The target was the ArnR1-like winged helix-turn-helix domain-containing protein from Candidatus Marsarchaeota group 2.

Target sequence: MGVVGEEEGGAYLKFRVKRWCGGRMRDTVEVAAALVEACMKGEAAHSTLRRRVGLNHESFAVYVEACTAAGLIARTPNGRYSATQRGARFLELQRLREHHIREAETLTEALLHTLTGSGAGQPGGHWWGHADPEWR

Starting antibody Fv, numbered sequentially along each chain: VH: QVQLQESGGGLVNLGGSMTLSCVASGFTFERYGMSWVRQTPEKTLELVAAISYQSLVTYYPDTLKGRVTISRDNAKKTLYLQMSSLNFEDTALYYCARSDSESFELAYWGQGTTVTVSS VL: DIELTQSPPSLPVSLGDQVSISCRSSQSVVDGDGDSLLHWYLQKPGQSPKLVIYKASNRASGVPDRFSGSGSGTDFTLKISRVAAEDLGLYFCSQSLQIPYTFGSGTKLEIK

Computed backbone of the complex, before any changes:
Amino acid sequence: MGVVGEEEGGAYLKFRVKRWCGGRMRDTVEVAAALVEACMKGEAAHSTLRRRVGLNHESFAVYVEACTAAGLIARTPNGRYSATQRGARFLELQRLREHHIREAETLTEALLHTLTGSGAGQPGGHWWGHADPEWR
Amino acid sequence: QVQLQESGGGLVNLGGSMTLSCVASGFTFERYGMSWVRQTPEKTLELVAAISYQSLVTYYPDTLKGRVTISRDNAKKTLYLQMSSLNFEDTALYYCARSDSESFELAYWGQGTTVTVSS
Amino acid sequence: DIELTQSPPSLPVSLGDQVSISCRSSQSVVDGDGDSLLHWYLQKPGQSPKLVIYKASNRASGVPDRFSGSGSGTDFTLKISRVAAEDLGLYFCSQSLQIPYTFGSGTKLEIK
């Protein structure tokens, strides 16, 4: 079953916790925000930022270039990077987005418990699957 | 019209603590980043703390980290600065200021509240 | 942090003079849209700072047209044609590109 055939757009992390043993992939916005956050700790060299964000060299170079071009981070004269005010705004928006995603997950769990835990399964009605979505 | 009014300053003993407040009116407070900026007796301006519009991002200078806290209550349209372990270098006039939503300049400042640290 | 170097630190004038104040940043203050996020403030005696020029060259609301700003990147100038008494006070430049906000050391515009 079921794979999830729904990785879209945000094919990013898709909250597939139960199907993702080992963790979830960060989406583009999450990685960009992590880069800004790493720069919020002070000016940092390219290699330090790559370790803080946890990317391979190729992916990191793409994100640094994109974030610099978008004005989320700034390259300093000594070859380090610093956070910008625009970047801090981006980071806040991602943190708000993350909060709303968690709220949606909590509501989804409550809705599923209501649907399954209300005793509707019968005969044989049982709560099936805690937190496991199913295909229908 | 935009108004910012600070309060809570005064004399405080070396090593003491205090909380400054800034009440905002005339604009949608929760849509703007806010900052505390102080002016030393030598008239130097320096950022003390900054907070994003929903409080999810804050900034403190390294020299102040651990002993200052910025916070806001968007429902009360009020900005706060808690300071502890005050020393003589904290003697200053403290302003709250509102960041522009697009270019971030500090376009509106309050009248300031004076903090004097004495022994 | 971005350092802002203002000059001169004091500028004695006669009313009606044309004056210029310089601000140089240690790093570019150009944002992703190409705007220079360098701003000018006037603090009159006993008052809080008031925005005069934002984004290098835009006058803030209510600021007379005798104030003009120019420059881009790292070198910026505030000019006042025909200085009036209400223009006297302490001028600061400031940048809003990088965290933290930083300010120039100030230029005192005062009567000779």

All structures and binding effects were computed, not measured.

## Step 1

In simulations, replacing heavy Tyr53 with His, heavy Phe104 with Ile and light Leu97 with Asn made predicted binding far less favorable than in the starting design, which remained the incumbent. The variant could not be placed reliably on the target. Tyr53, in CDR-H2, had packed against target Glu92 and Leu96, and Phe104, in CDR-H3, against target Gln85, Arg86 and Arg89. Leu97, in CDR-L3, had hydrogen-bonded backbone to backbone with target Gln85. Smaller or more polar side chains may have covered these surfaces poorly.

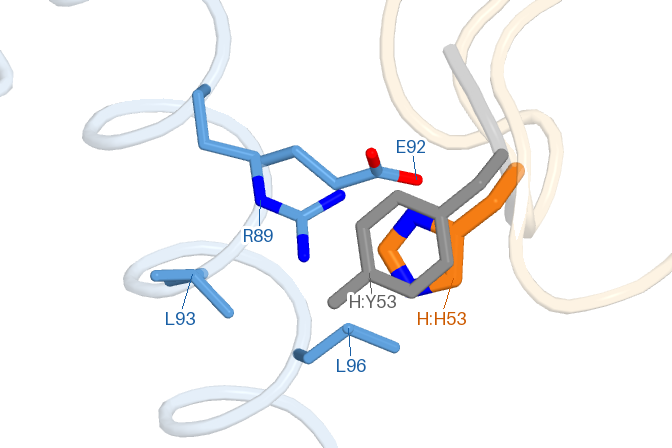
Heavy Tyr53 to His, overlaid on the earlier pose near target Glu92 and Leu96, with the old side chain gray, the new one orange and target residues blue. Throughout, dashed lines are the polar contacts of just the one model drawn; the discussion ignores those that don't recur across predictions.

## Step 2

The variant with heavy Ser52 to Ala, light Ser96 to Tyr and light Leu97 to Asp was predicted to bind far less tightly than the incumbent. Its position on the target was uncertain. Ser52 had hydrogen-bonded to target Glu92, while Ser96 had only grazed target Gln85. A bulky ring and a charge beside the CDR-L3 backbone bond to Gln85 may have disturbed that pairing.

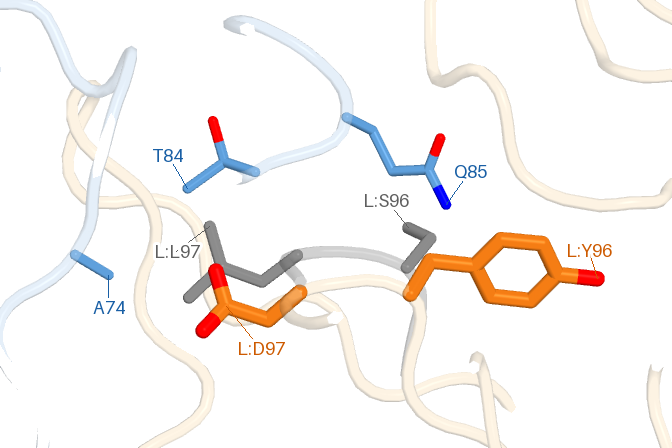
Light Ser96 to Tyr and Leu97 to Asp, overlaid on the earlier pose near target Thr84 and Gln85.

## Step 3

Upon replacement of heavy Phe104 with Ser and light Gln27 with Thr, the modelled complex formed far less readily. No dependable binding geometry emerged. Serine could hardly have reproduced the ring's packing along target Gln85, Arg86 and Arg89. The shorter threonine may also have fallen short of target Thr76 and Pro77, where Gln27 of CDR-L1 had rested.

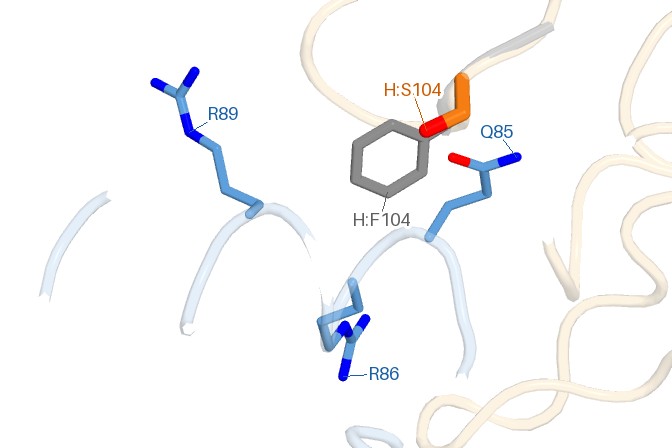
Heavy Phe104 to Ser, overlaid on the earlier pose near target Gln85, Arg86 and Arg89.

## Step 4

With heavy Tyr53 to Leu, heavy Thr58 to Ile and heavy Ala107 to Leu, predicted binding suffered. The variant's placement was again unreliable. Thr58 had only brushed target Met40, and Ala107 had made no lasting contact. Losing the ring beside target Glu92 and Leu96 was therefore the most direct interface change, although added bulk elsewhere could have distorted the loops.

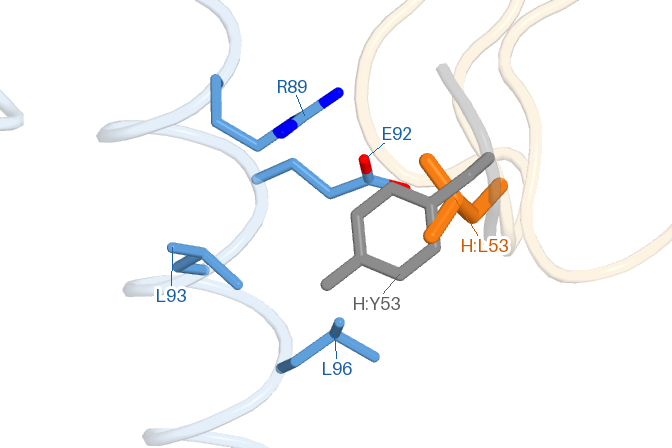
Heavy Tyr53 to Leu near target Glu92, Leu93 and Leu96.

## Step 5

After heavy Tyr53 to Arg, heavy Ser55 to Phe and light Asp31 to Lys, the interface was predicted to be far less stable. The model did not settle on a pose. Asp31, in CDR-L1, had formed a salt bridge with target Arg86, so lysine probably turned attraction into repulsion. Arg53 could likewise have been repelled by target Arg89, and Phe55 added bulk where serine had lightly met target Glu92.

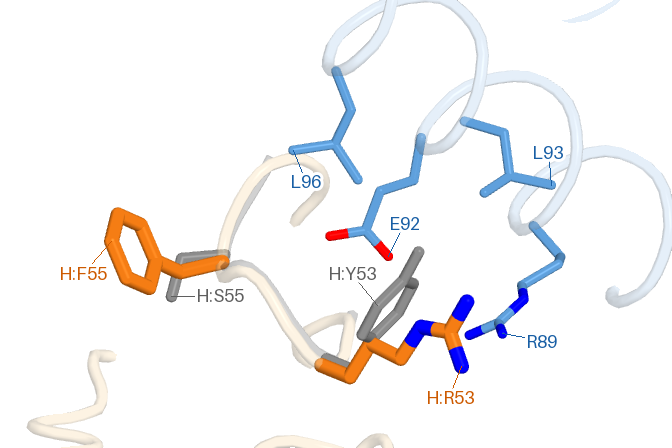
Heavy Tyr53 to Arg and Ser55 to Phe, overlaid on the earlier pose near target Arg89 and Glu92.

## Step 6

The set of light Gly32 to Arg, light Gln98 to Asn and light Tyr101 to Arg fell far short of the incumbent in predicted binding. It yielded no trustworthy pose. Gly32 had lain near target Arg86, and Tyr101 against target Gln85, so both arginines brought positive charge toward an already basic patch. Asparagine may also have been too short to keep the hydrogen bond from Gln98 to target Ser82.

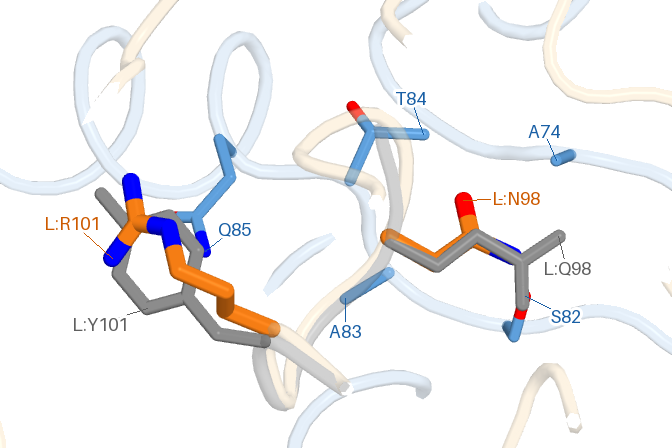
Light Gln98 to Asn and Tyr101 to Arg, overlaid on the earlier pose near target Ser82 and Gln85.

## Step 7

In simulations, the light Gly32 to Ala variant was predicted to bind more favorably, and it became the incumbent. Glycine had skimmed target Ala69, Gly71 and Arg86, and alanine extended this faint contact to target Ala70. Elsewhere, heavy Leu56 gained a backbone hydrogen bond to target Glu92. The methyl group may have suited the small nonpolar patch or stiffened CDR-L1, but the local contacts alone explained little.

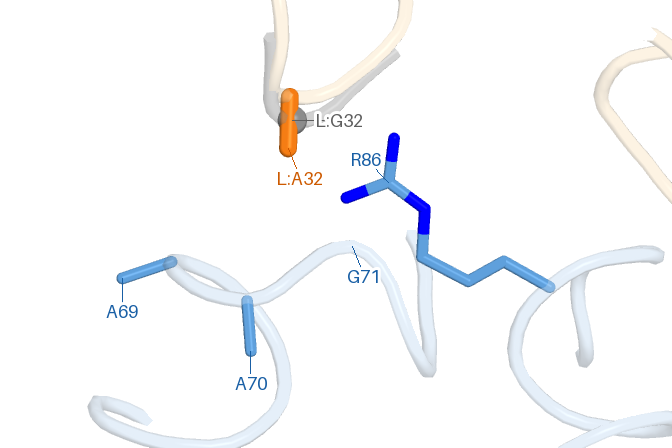
Light Gly32 to Ala near target Ala69, Ala70, Gly71 and Arg86.

## Step 8

The variant with heavy Tyr53 to Leu, heavy Ser101 to Asp and heavy Ser103 to Ile was predicted to bind far less tightly than the incumbent. It could not be positioned with confidence. Tyr53 had packed on target Glu92, Ser101 had made a backbone hydrogen bond to target Arg89, and Ser103 had no persistent contact. Loss of the ring or a reshaped CDR-H3 may have outweighed any attraction between Asp101 and that arginine.

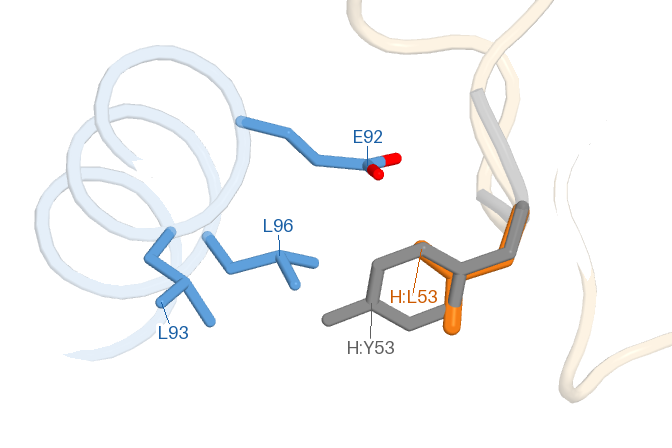
Heavy Tyr53 to Leu, overlaid on the earlier pose near target Glu92, Leu93 and Leu96.

## Step 9

Upon replacement of heavy Ser52 with Gly and light Ala32 with Ile, the modelled complex formed more readily, and both were carried forward. Isoleucine packed against target Ala70 and Arg86, which alanine had only grazed. Glycine gave up the serine's hydrogen bond to target Glu92, but heavy Ser55 gained a backbone bond to that residue. Removing the side chain may have let CDR-H2 fit around the glutamate. Neither replacement could be credited alone.

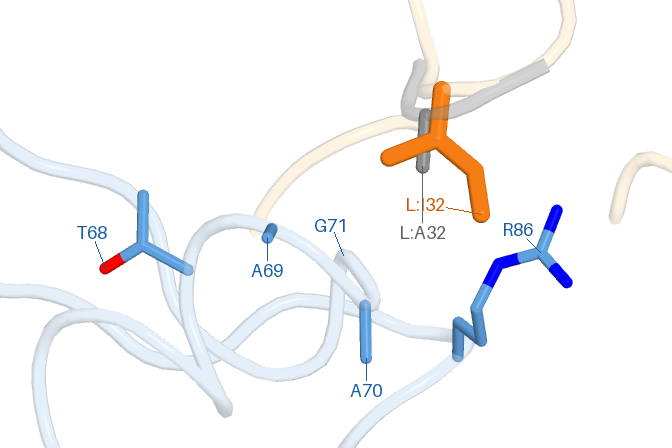
Light Ala32 to Ile near target Ala69, Ala70, Gly71 and Arg86.

## Step 10

With light Leu97 to His, Gln98 to Leu, Ile99 to Val and Tyr101 to Met, predicted binding improved, and all four entered the incumbent. His97 kept the backbone pairing with target Gln85 and added packing on target Thr84. Leu98 exchanged contacts with target Ala74 and Ser82 for packing on Thr84 and a backbone hydrogen bond to Gln85. Val99 left Thr84 but kept its packing on target Met40 and its backbone pairing with target Ala83.

Met101 had less contact with Gln85 than tyrosine did, while light Ile32 gained packing on target Ala69 and Gly71. Together, the changes appeared to seat CDR-L3 better along the target strand and its adjoining loop.

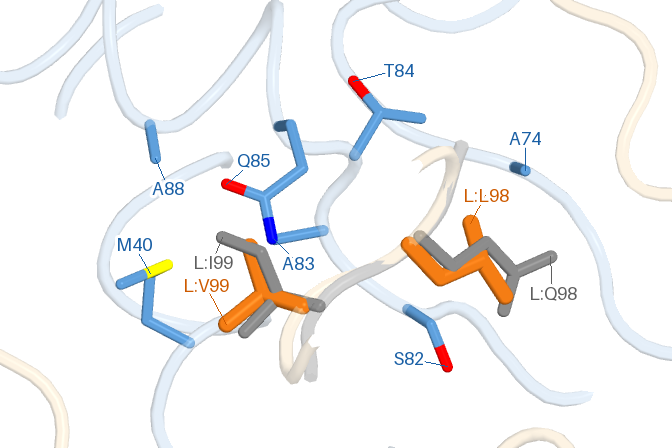
Light Ile99 to Val and Gln98 to Leu near target Met40, Ala83, Thr84 and Gln85.

## Step 11

After light Asp31 to Tyr and light His97 to Thr, the interface was predicted to be far less stable than the incumbent's. Tyr31 packed on target Thr84 and Arg86 and hydrogen-bonded to the backbone of target Gly71, but the salt bridge to Arg86 was gone. Thr97 kept its backbone pairing but no longer packed on Thr84. Light Ile32 also lost packing on target Ala70 and Arg86, and light Leu98 lost its bond to target Gln85. The new aromatic contacts apparently could not compensate.

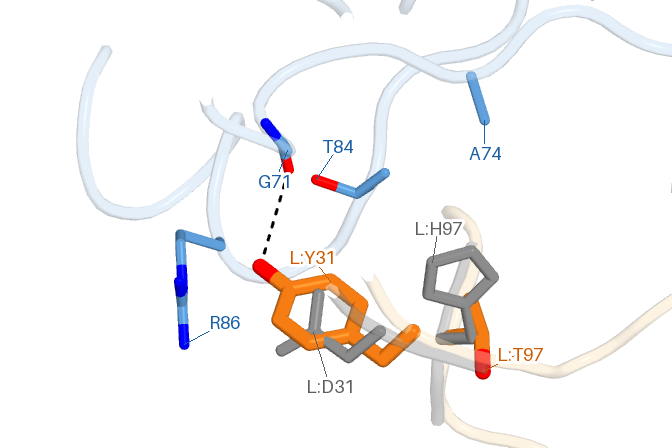
Light Asp31 to Tyr and His97 to Thr near target Gly71, Thr84 and Arg86.

## Step 12

The single replacement of light Ile32 with Ala roughly matched the incumbent in predicted binding, and isoleucine was retained. Packing on target Ala69, Ala70, Gly71 and Arg86 faded to slight contact. The extra bulk thus seemed to contribute little in this background, which cautioned against attributing the gain in step 9 to isoleucine.

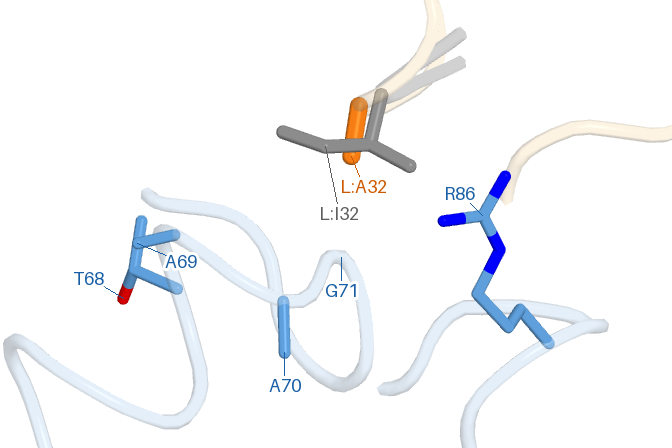
Light Ile32 to Ala near target Ala69, Ala70, Gly71 and Arg86.

## Step 13

In simulations, the variant with heavy Tyr53 to Phe, heavy Ser55 to Ala and light His97 to Phe showed more favorable predicted binding and became the incumbent. Phe53 kept the tyrosine's packing on target Glu92 and Leu93 and also reached target Arg89 and Leu96. Both it and Ala55 preserved backbone hydrogen bonds to Glu92, so neither hydroxyl was needed for them. Phe97 added packing on target Ala74, and light Leu98 gained packing on target Ser82. Broader nonpolar contact from both chains was a plausible explanation.

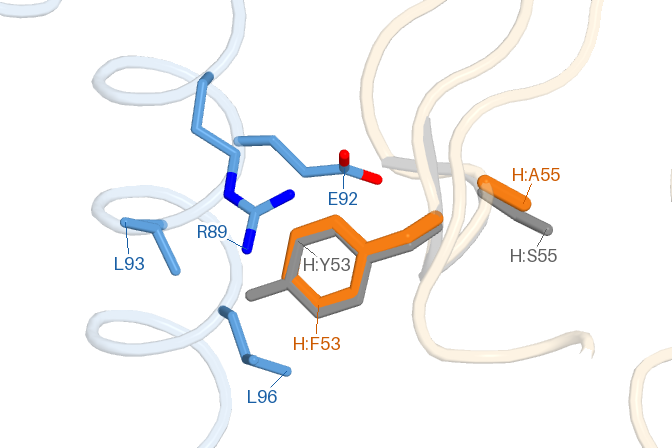
Heavy Tyr53 to Phe and Ser55 to Ala near target Arg89, Glu92, Leu93 and Leu96.

## Step 14

The variant with heavy Gly52 to Pro, heavy Val57 to Ala and light Ser96 to Val was predicted to bind far less tightly than the incumbent. Pro52 packed on target Glu92, and Ala57 traded packing on that residue for a backbone hydrogen bond while staying against target Leu91. Val96, like serine, only grazed target Gln85. However, heavy Phe53 and light Leu98 lost their backbone bonds to Glu92 and Gln85, respectively, and heavy Phe104 lost packing on target Arg86. Proline's rigidity may have shifted CDR-H2, though its effect was not isolated.

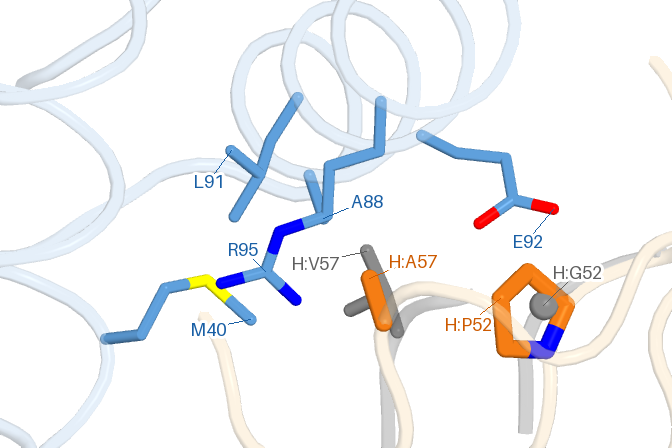
Heavy Val57 to Ala and Gly52 to Pro near target Leu91, Glu92 and Arg95.

## Step 15

Upon replacement of heavy Gln54 with Lys, heavy Thr58 with Asn, light Phe97 with Tyr and light Leu98 with Phe, the modelled complex formed less readily than the incumbent's. Lys54 added packing on target Glu92, Asn58 lost a faint contact with target Met40, and Tyr97 kept the existing contacts. Phe98 reached target Ala74 but lost the packing on target Thr84 and the backbone bond to target Gln85, suggesting a poorer fit for the larger ring.

Elsewhere, heavy Phe104 lost packing on target Arg89, while heavy Tyr59 gained contacts with Met40 and Gln85, and light Ser96 bonded to Gln85. These mixed changes did not clearly account for the decline.

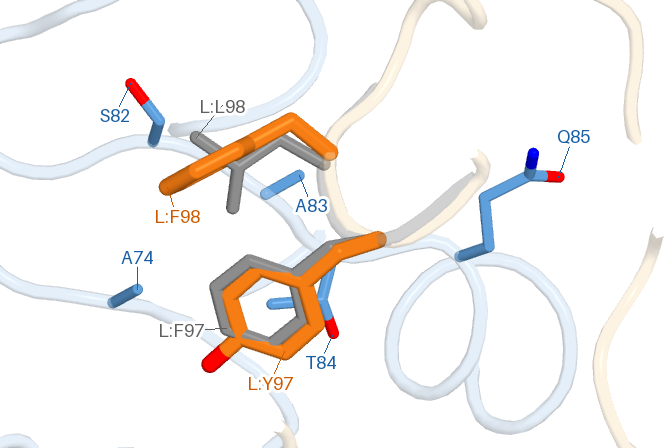
Light Leu98 to Phe and Phe97 to Tyr near target Ala74, Ser82, Thr84 and Gln85.

## Step 16

With heavy Phe104 to Leu and light Leu98 to Asp, predicted binding suffered greatly, and the incumbent stood. No reliable pose was obtained. Leucine lacked the flat ring that had lain along target Gln85, Arg86 and Arg89. Aspartate put a charge where Leu98 had packed on target Ser82 and Thr84, probably at a cost in desolvation.

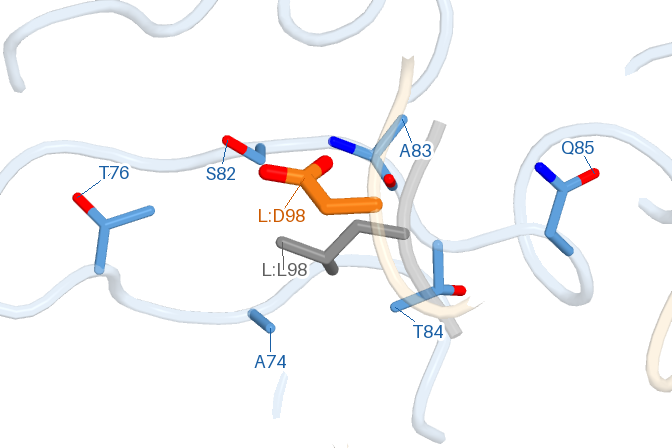
Light Leu98 to Asp, overlaid on the earlier pose near target Ser82, Thr84 and Gln85.

## Final design and target preferences

The best design was that of step 13, which had a confidently modelled interface and far better predicted binding than the start. Its new residues were heavy Gly52, Phe53 and Ala55, and light Ile32, Phe97, Leu98, Val99 and Met101.

Final sequence: VH: QVQLQESGGGLVNLGGSMTLSCVASGFTFERYGMSWVRQTPEKTLELVAAIGFQALVTYYPDTLKGRVTISRDNAKKTLYLQMSSLNFEDTALYYCARSDSESFELAYWGQGTTVTVSS VL: DIELTQSPPSLPVSLGDQVSISCRSSQSVVDIDGDSLLHWYLQKPGQSPKLVIYKASNRASGVPDRFSGSGSGTDFTLKISRVAAEDLGLYFCSQSFLVPMTFGSGTKLEIK

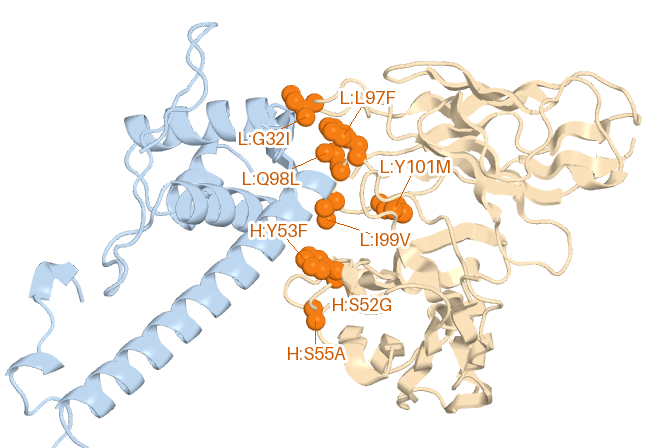
The final complex, with the target pale blue, the binder pale orange and side chains that differ from the start as orange spheres.

The predictions favored a CDR-H2 that held target Glu92 through backbone hydrogen bonds, with small residues at heavy 52 and 55. Around it, Phe53, Leu56 and Val57 covered the helix from target Arg89 to Leu96. Aromatic rings were favored at heavy 53 and at heavy 104, which lay along target Gln85, Arg86 and Arg89.

On the light chain, the predictions favored keeping Asp31 and Asp33 paired with target Arg86, with Ala or Ile between them. CDR-L3 did best with nonpolar residues at 97 to 99, packing on target Met40, Ala74, Ser82 and Thr84 while the backbone bonded to target Ala83 and Gln85.

Designs were predicted to fare worse with positive charge near target Arg86, aspartate at light 97 or 98, proline at heavy 52, or loss of either heavy-chain ring. These cautions all came from combined replacements, so the cost of each alone remained uncertain.